Scientist: The target is cytochrome c from Roseobacteraceae.

Target sequence: MAVSQDTAWDGHVLRRVAAMNDARVVMGRLHDMAGTNAIFHRDRARLDRKALIKFSKSLPRLFRKERMDLHSRAKPGVWENRKMFRVRARIALAAARGINPRSPETLRATLPDMLQACLDCHKQFRAPP

Starting minibinder: MTRKEELKEIAKKFKEQGLSKEEAYKELLMVLAPGLLDAMFGDNSTEDAADYKKDIEEVLKNY

Co-folded model of the target and the binder:
């Protein structure tokens, strides 16, 4: 009995969590390259910026349907306050577009806005642990 | 040393360097980014990402 997977994922929730994990990896890599502890690779930074733009563009569609399961930490406000959710998504998109991947210095100067956009959306729309 | 105590020491250095409060805020976000990303996106995190913003604001309250 305990060997069965009775915690199956809702497909929409699974796609959201997977997209968020991908964004986490990309943000972490950009952060590391903006510091002194990682080798800066401009082509990688360019691709990472592009991935964040694509991710940010996808947010309204990714959360279009009100689907929840035990794996989801989205608050009902994602759908109940849809105007604000879309505003947060547009701010994240603008911040992603504003990332300047030409050098470690330009990356460091522009990445904080993206971090802030991620934080503000999560503060409003993701349940605390 | 607590996270806030560490951030206060770092913020003192930023003020000595002449950073504005806004510049210091952005730099503290970058200092905290690994933990912040884990709190925002990590399934196993026990920390609330909102606490990171709160801590930065408290540290910079008298900046």
């Amino acid at each position: 009995m305990a060997v069965s997977q009775d915690t199956a994922w809702d497909g929409h929730v699974l796609r959201r969590v997977a997209a968020m994990n991908d964004a986490r990896v990309v943000m972490g890599r950009l952060h590391d390259m903006a510091g002194t502890n990682a080798i800066f690779h401009r082509d990688r930074a360019r691709l990472d910026r592009k991935a964040l733009i694509k991710f940010s563009k996808s947010l309204p569609r990714l959360f279009r349907k009100e689907r929840m399961d035990l794996h989801s930490r989205a608050k009902p406000g994602v759908w109940e306050n849809r105007k604000m959710f879309r505003v947060r998504a547009r701010i994240a998109l603008a911040a992603a577009r504003g990332i300047n991947p030409r050098s470690p210095e330009t990356l460091r100067a522009t990445l904080p806005d993206m971090l802030q956009a991620c934080l503000d959306c999560h503060k409003q729309f993701r349940a605390p642990p | 040393m607590t996270r806030k105590e560490e951030l206060k020491e770092i913020a003192k250095k930023f003020k000595e360097q002449g950073l504005s409060k806004e510049e210091a805020y952005k730099e503290l976000l970058m200092v905290l980014a690994p933990g912040l990303l884990d709190a925002m996106f990590g399934d196993n995190s026990t920390e609330d990402a909102a606490d990171y913003k709160k801590d930065i604001e408290e540290v910079l309250k008298n900046y």

All structures and effects here are computed, and none is confirmed by experiment.

What does the first candidate, L37→R/F41→L, do?

Colleague: It is a large predicted loss, with no reliable pose. In the parent, our best design so far, L37 lies against target M27 and L115, and F41 against M20, R24, C118 and H122. Adding charge and removing a ring may both spoil this largely nonpolar patch.

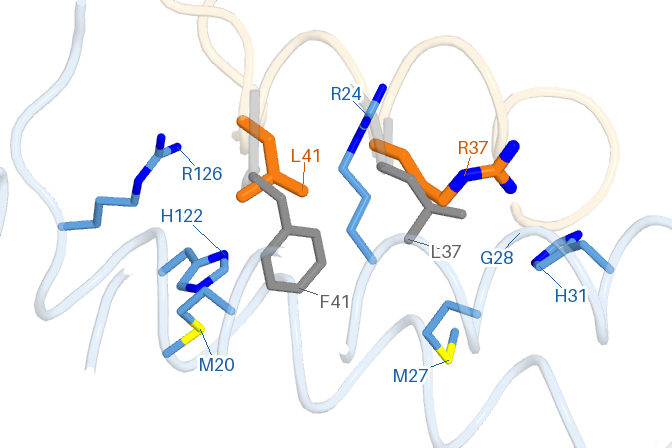
L37→R/F41→L near target M20, R24, M27 and H122, with old side chains gray, new ones orange and target residues blue. In every panel, a dashed line is a polar contact in that particular model; the text goes by what most predictions agree on, which may be fewer bonds.

Scientist: What about K26→A/A33→D?

Colleague: It is expected to hurt badly, and its placement is uncertain. Alanine cannot keep K26's salt bridge to target D113, while aspartate puts charge where A33 meets target H31 and L115. Either could be responsible.

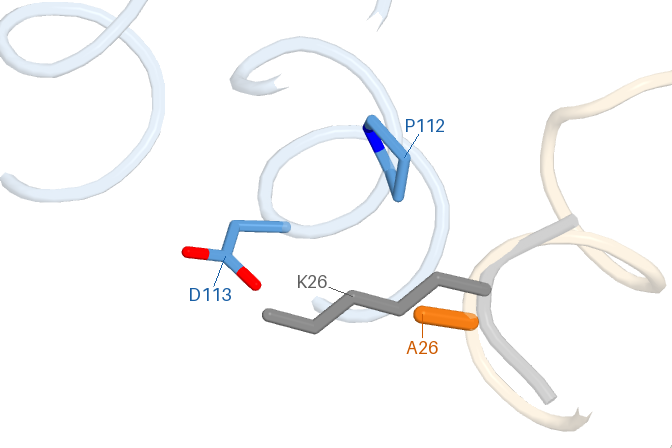
K26→A, laid onto the parent's pose, beside target P112 and D113.

Scientist: And L36→E/D48→N?

Colleague: The calculation strongly disfavors it and finds no dependable pose. L36 only grazes target L119, and D48 rests on target P128 and P129. Those contacts don't readily explain so large an effect.

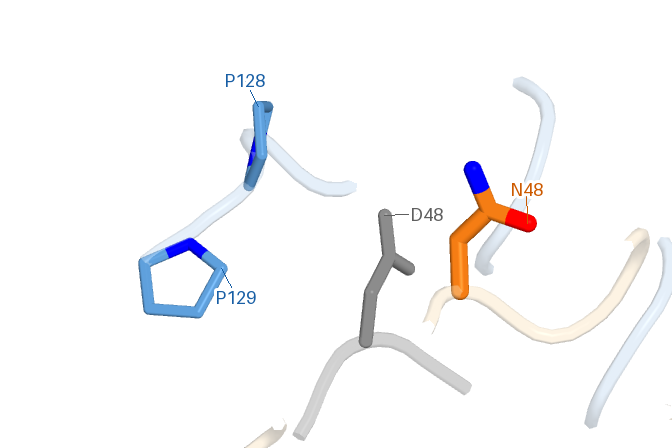
D48→N beside target P128 and P129.

Scientist: How does A33→G/M40→I fare?

Colleague: It is predicted to bind worse. I40 keeps methionine's contacts with target C118, L119 and H122, but G33 loses target L115 and hardly reaches H31. Glycine also tends to loosen helices, so I suspect it, though the edits aren't separated.

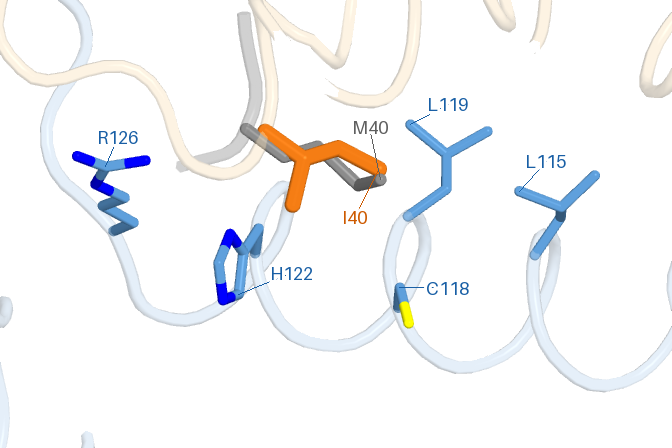
M40→I among target C118, L119, H122 and R126.

Scientist: What if L37→T is made alone?

Colleague: That is predicted to diminish binding. Threonine still touches target M27 but loses L115, and contacts gained elsewhere don't compensate. Leucine's nonpolar reach across both residues seems to matter.

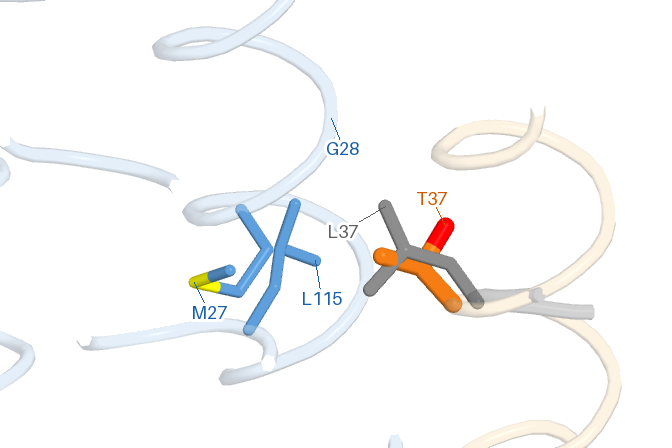
L37→T with target M27, G28 and L115.

Scientist: And L29→F/L37→M?

Colleague: A large predicted loss. F29 adds contact with target L119, but M37 trades target L115 for G28 and H31. The binder's Y25 also loses its hydrogen bond to target Q116, and K26 its salt bridge to D113.

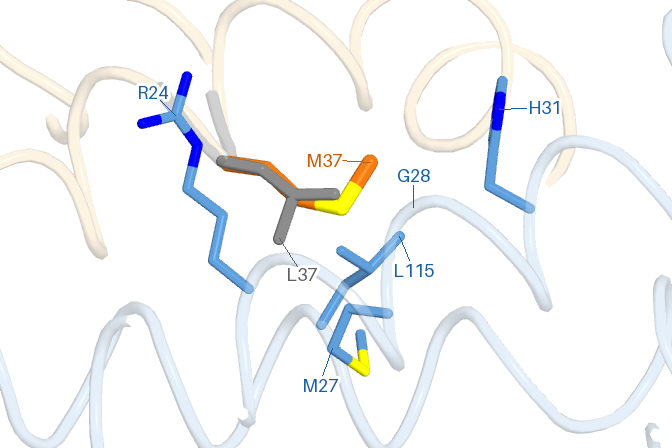
L37→M near target M27, G28, H31 and L115.

Scientist: What happens with M30→R/D48→E?

Colleague: It is predicted to bind far worse, without a trustworthy pose. The parent's M30 nestles among target H31, R108, L111 and P112, where arginine might be repelled by R108. The edit at 48, by the target's terminal prolines, could also contribute.

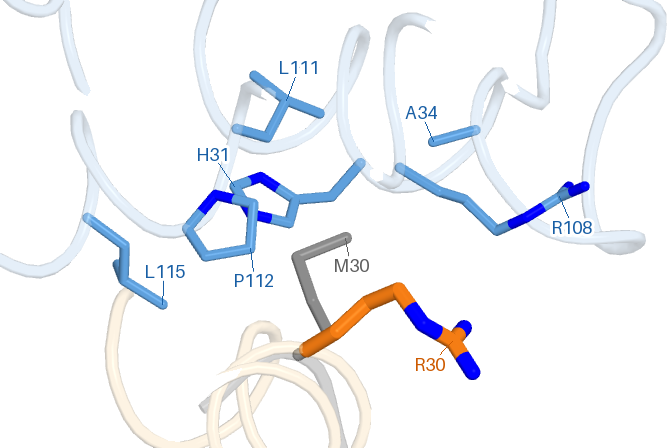
M30→R among target H31, R108, L111 and P112.

Scientist: How about D43→Y/T46→L?

Colleague: That is a predicted gain, and it becomes the parent. In the binder's loop, D43 only brushes target V17, whereas tyrosine lies against W9, V17 and H71 and hydrogen-bonds to H71. The binder's F41 also picks up target A23. Position 46 skims target P129 either way.

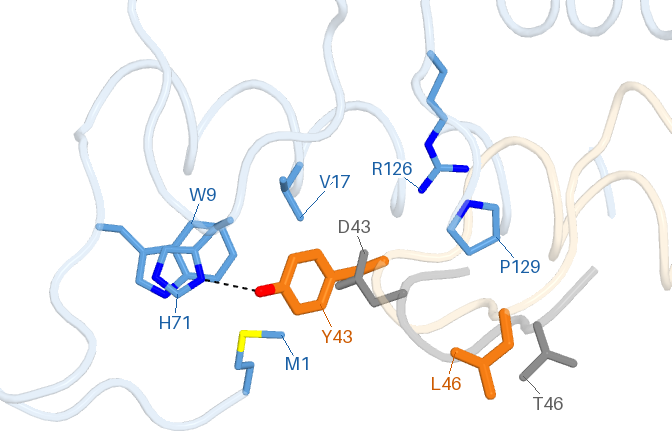
D43→Y/T46→L with target W9, V17, H71 and P129.

Scientist: What does K26→S/L37→I do to that parent?

Colleague: It is expected to hurt a lot. S26 keeps lysine's contact with target P112, while I37 holds target M27 but exchanges L115 for R24. As with threonine and methionine, L115 is lost, which suggests that shape matters here as well as greasiness.

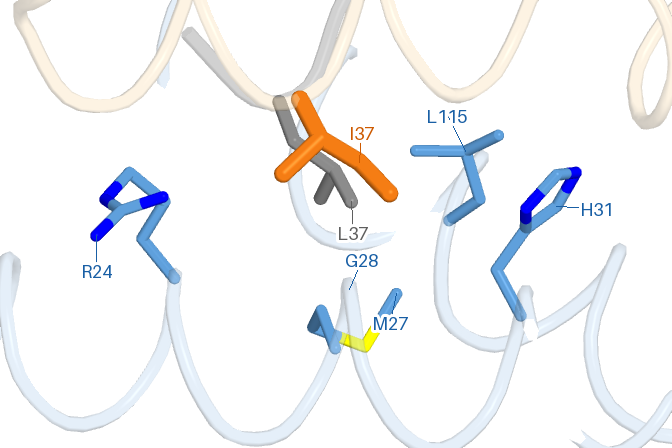
L37→I near target R24, M27 and L115.

Scientist: And M40→L/G42→D?

Colleague: Predicted binding is essentially unchanged, so the parent stays. L40 reproduces methionine's packing and its backbone hydrogen bonds to target H122 and R126. D42 gives up glycine's backbone bond to target R126, and A50 leaves target K123, while L37 gains target R24.

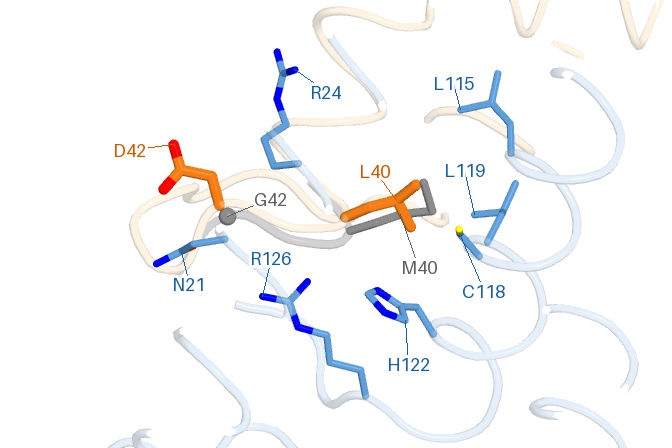
M40→L/G42→D near target N21, L119, H122 and R126.

Scientist: What about A33→Y/A50→W?

Colleague: The calculation heavily disfavors it. Y33 adds contact with target M27, but W50 loses alanine's contact with target K123. Elsewhere, L37 leaves target L115 and A39 loses its backbone bond to R126. The larger rings may shift the binder, despite creating some new contacts.

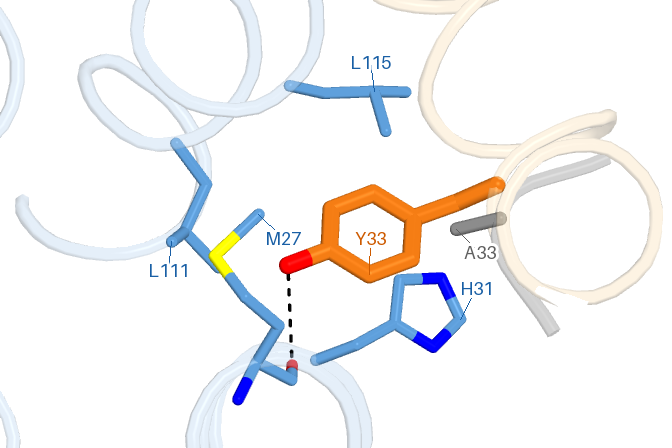
A33→Y beside target M27, H31 and L115.

Scientist: How does L46→V/A50→V do?

Colleague: It is predicted to bind much worse. V46 sits more closely on target P128 and P129, but V50, in the third helix, has no lasting target contact, and A33 loses target L115. Position 50 may have little room, though neither larger residue is tried alone.

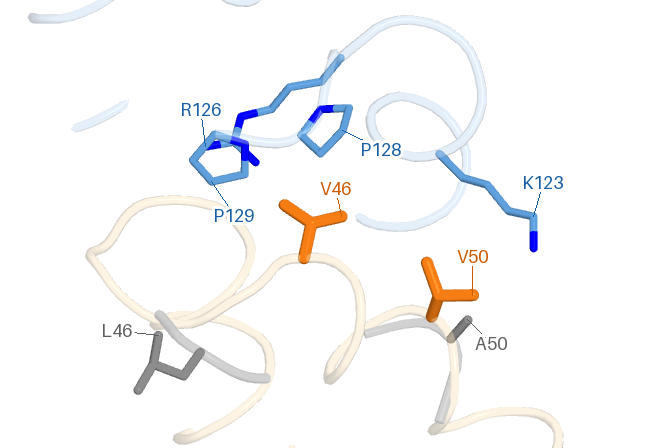
L46→V/A50→V, with the old binder laid onto the new pose, near target K123, P128 and P129.

Scientist: What if Y43→D restores the aspartate?

Colleague: That is expected to hurt. The contacts with target W9, V17 and H71 disappear, as does M40's backbone bond to target H122. Since L46 is still present, this isolates the tyrosine's contribution, probably the broad surface its ring covers.

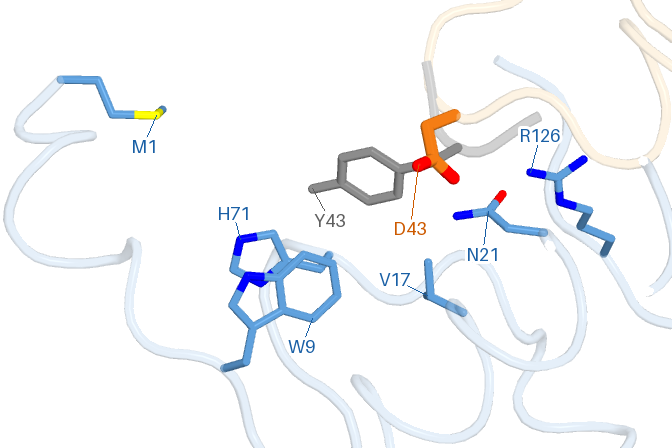
Y43→D near target W9, V17 and H71.

Scientist: And A33→E/G42→A?

Colleague: It is predicted to diminish binding sharply. A42 keeps the backbone bond to target R126, and E33 gains a hydrogen bond to target H31. However, M30 loses its own backbone bond to H31, and L37 loses target L115. Glutamate may be crowding its neighbors.

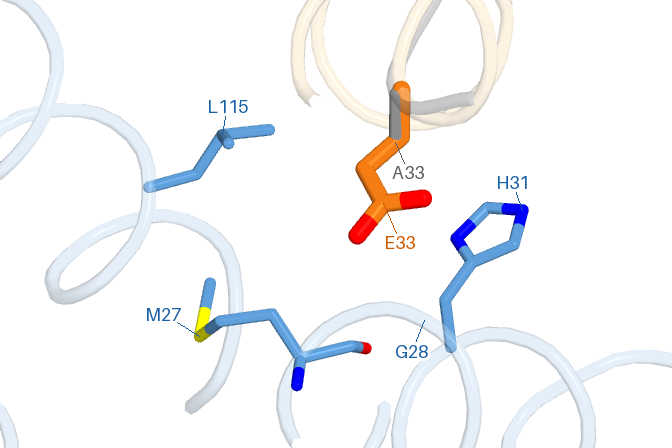
A33→E beside target M27, H31 and L115.

Scientist: What does G42→T/L46→T give?

Colleague: The calculation favors it, making it the new parent. T42 retains the backbone bond to target R126, and T46, the starting residue again, still skims P129. Y43 loses its hydrogen bond to target H71, and D48 its contact with P128, so the contacts don't explain the gain.

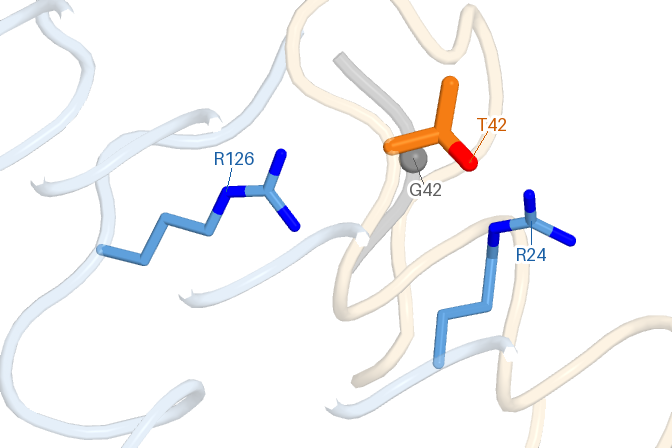
G42→T with target R24 and R126.

Scientist: How about M30→R/F41→Y?

Colleague: A large predicted loss, with no credible pose. Arginine again replaces the methionine beside target R108, and tyrosine adds a hydroxyl where F41 fits among target M20, A23, R24, C118 and H122. The blame can't be assigned to either alone.

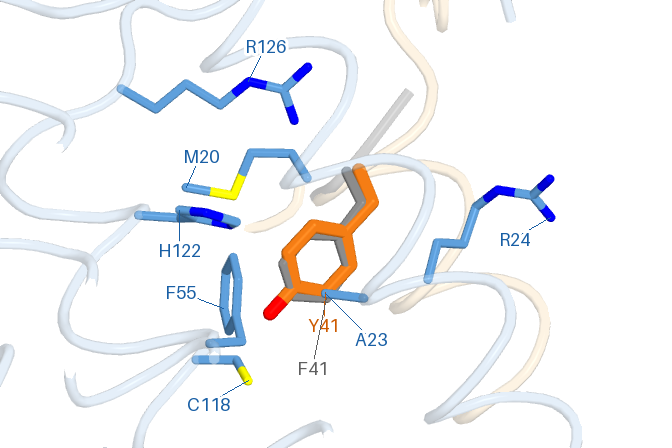
F41→Y among target M20, A23, R24, C118 and H122.

Scientist: And K53→E?

Colleague: It is predicted to boost binding, and is kept. K53 pairs with target D120 but sits near the positive K123. Glutamate reverses that, pairing with K123 while lying near the negative D120. It also keeps contact with target L119, packs against K123 and hydrogen-bonds to Q116, which may tip the balance.

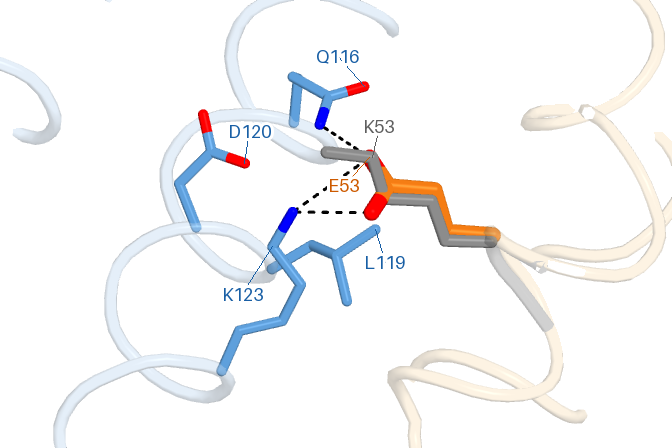
K53→E with target Q116, L119, D120 and K123.

Scientist: Which design comes out best overall?

Colleague: That one, carrying G42→T/D43→Y/K53→E relative to the start. It is predicted to bind far better than the starting design, with a confidently modelled interface.

Final sequence: MTRKEELKEIAKKFKEQGLSKEEAYKELLMVLAPGLLDAMFTYNSTEDAADYEKDIEEVLKNY

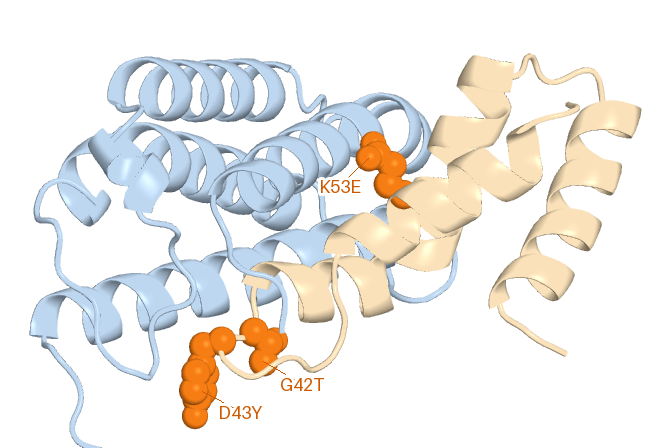
The final complex, with the target pale blue, the binder pale orange and side chains that differ from the start as orange spheres.

Scientist: So what does this target want from a binder?

Colleague: The predictions favor a largely nonpolar face on the binder's second helix: methionine at 30 by target H31 and L111, a small alanine at 33, leucine at 37 spanning target M27 and L115, and phenylalanine at 41 by target M20 and H122. Position 40 appears to accept methionine or leucine. At one end of this face, Y25, K26 and E27 make polar contacts with target Q116, D113 and R108. At the other, the backbone at 39, 40 and 42 hydrogen-bonds to target R126.

Beyond that helix, they favor tyrosine at 43 against target W9, V17 and H71, and glutamate at 53 by target K123 and Q116. They disfavor candidates with charge at 30, 33 or 37, added bulk at 33 or 50, or replacements for L37 or F41. Most of those warnings come from paired edits, so the evidence for individual residues is firmest for L37, Y43 and E53.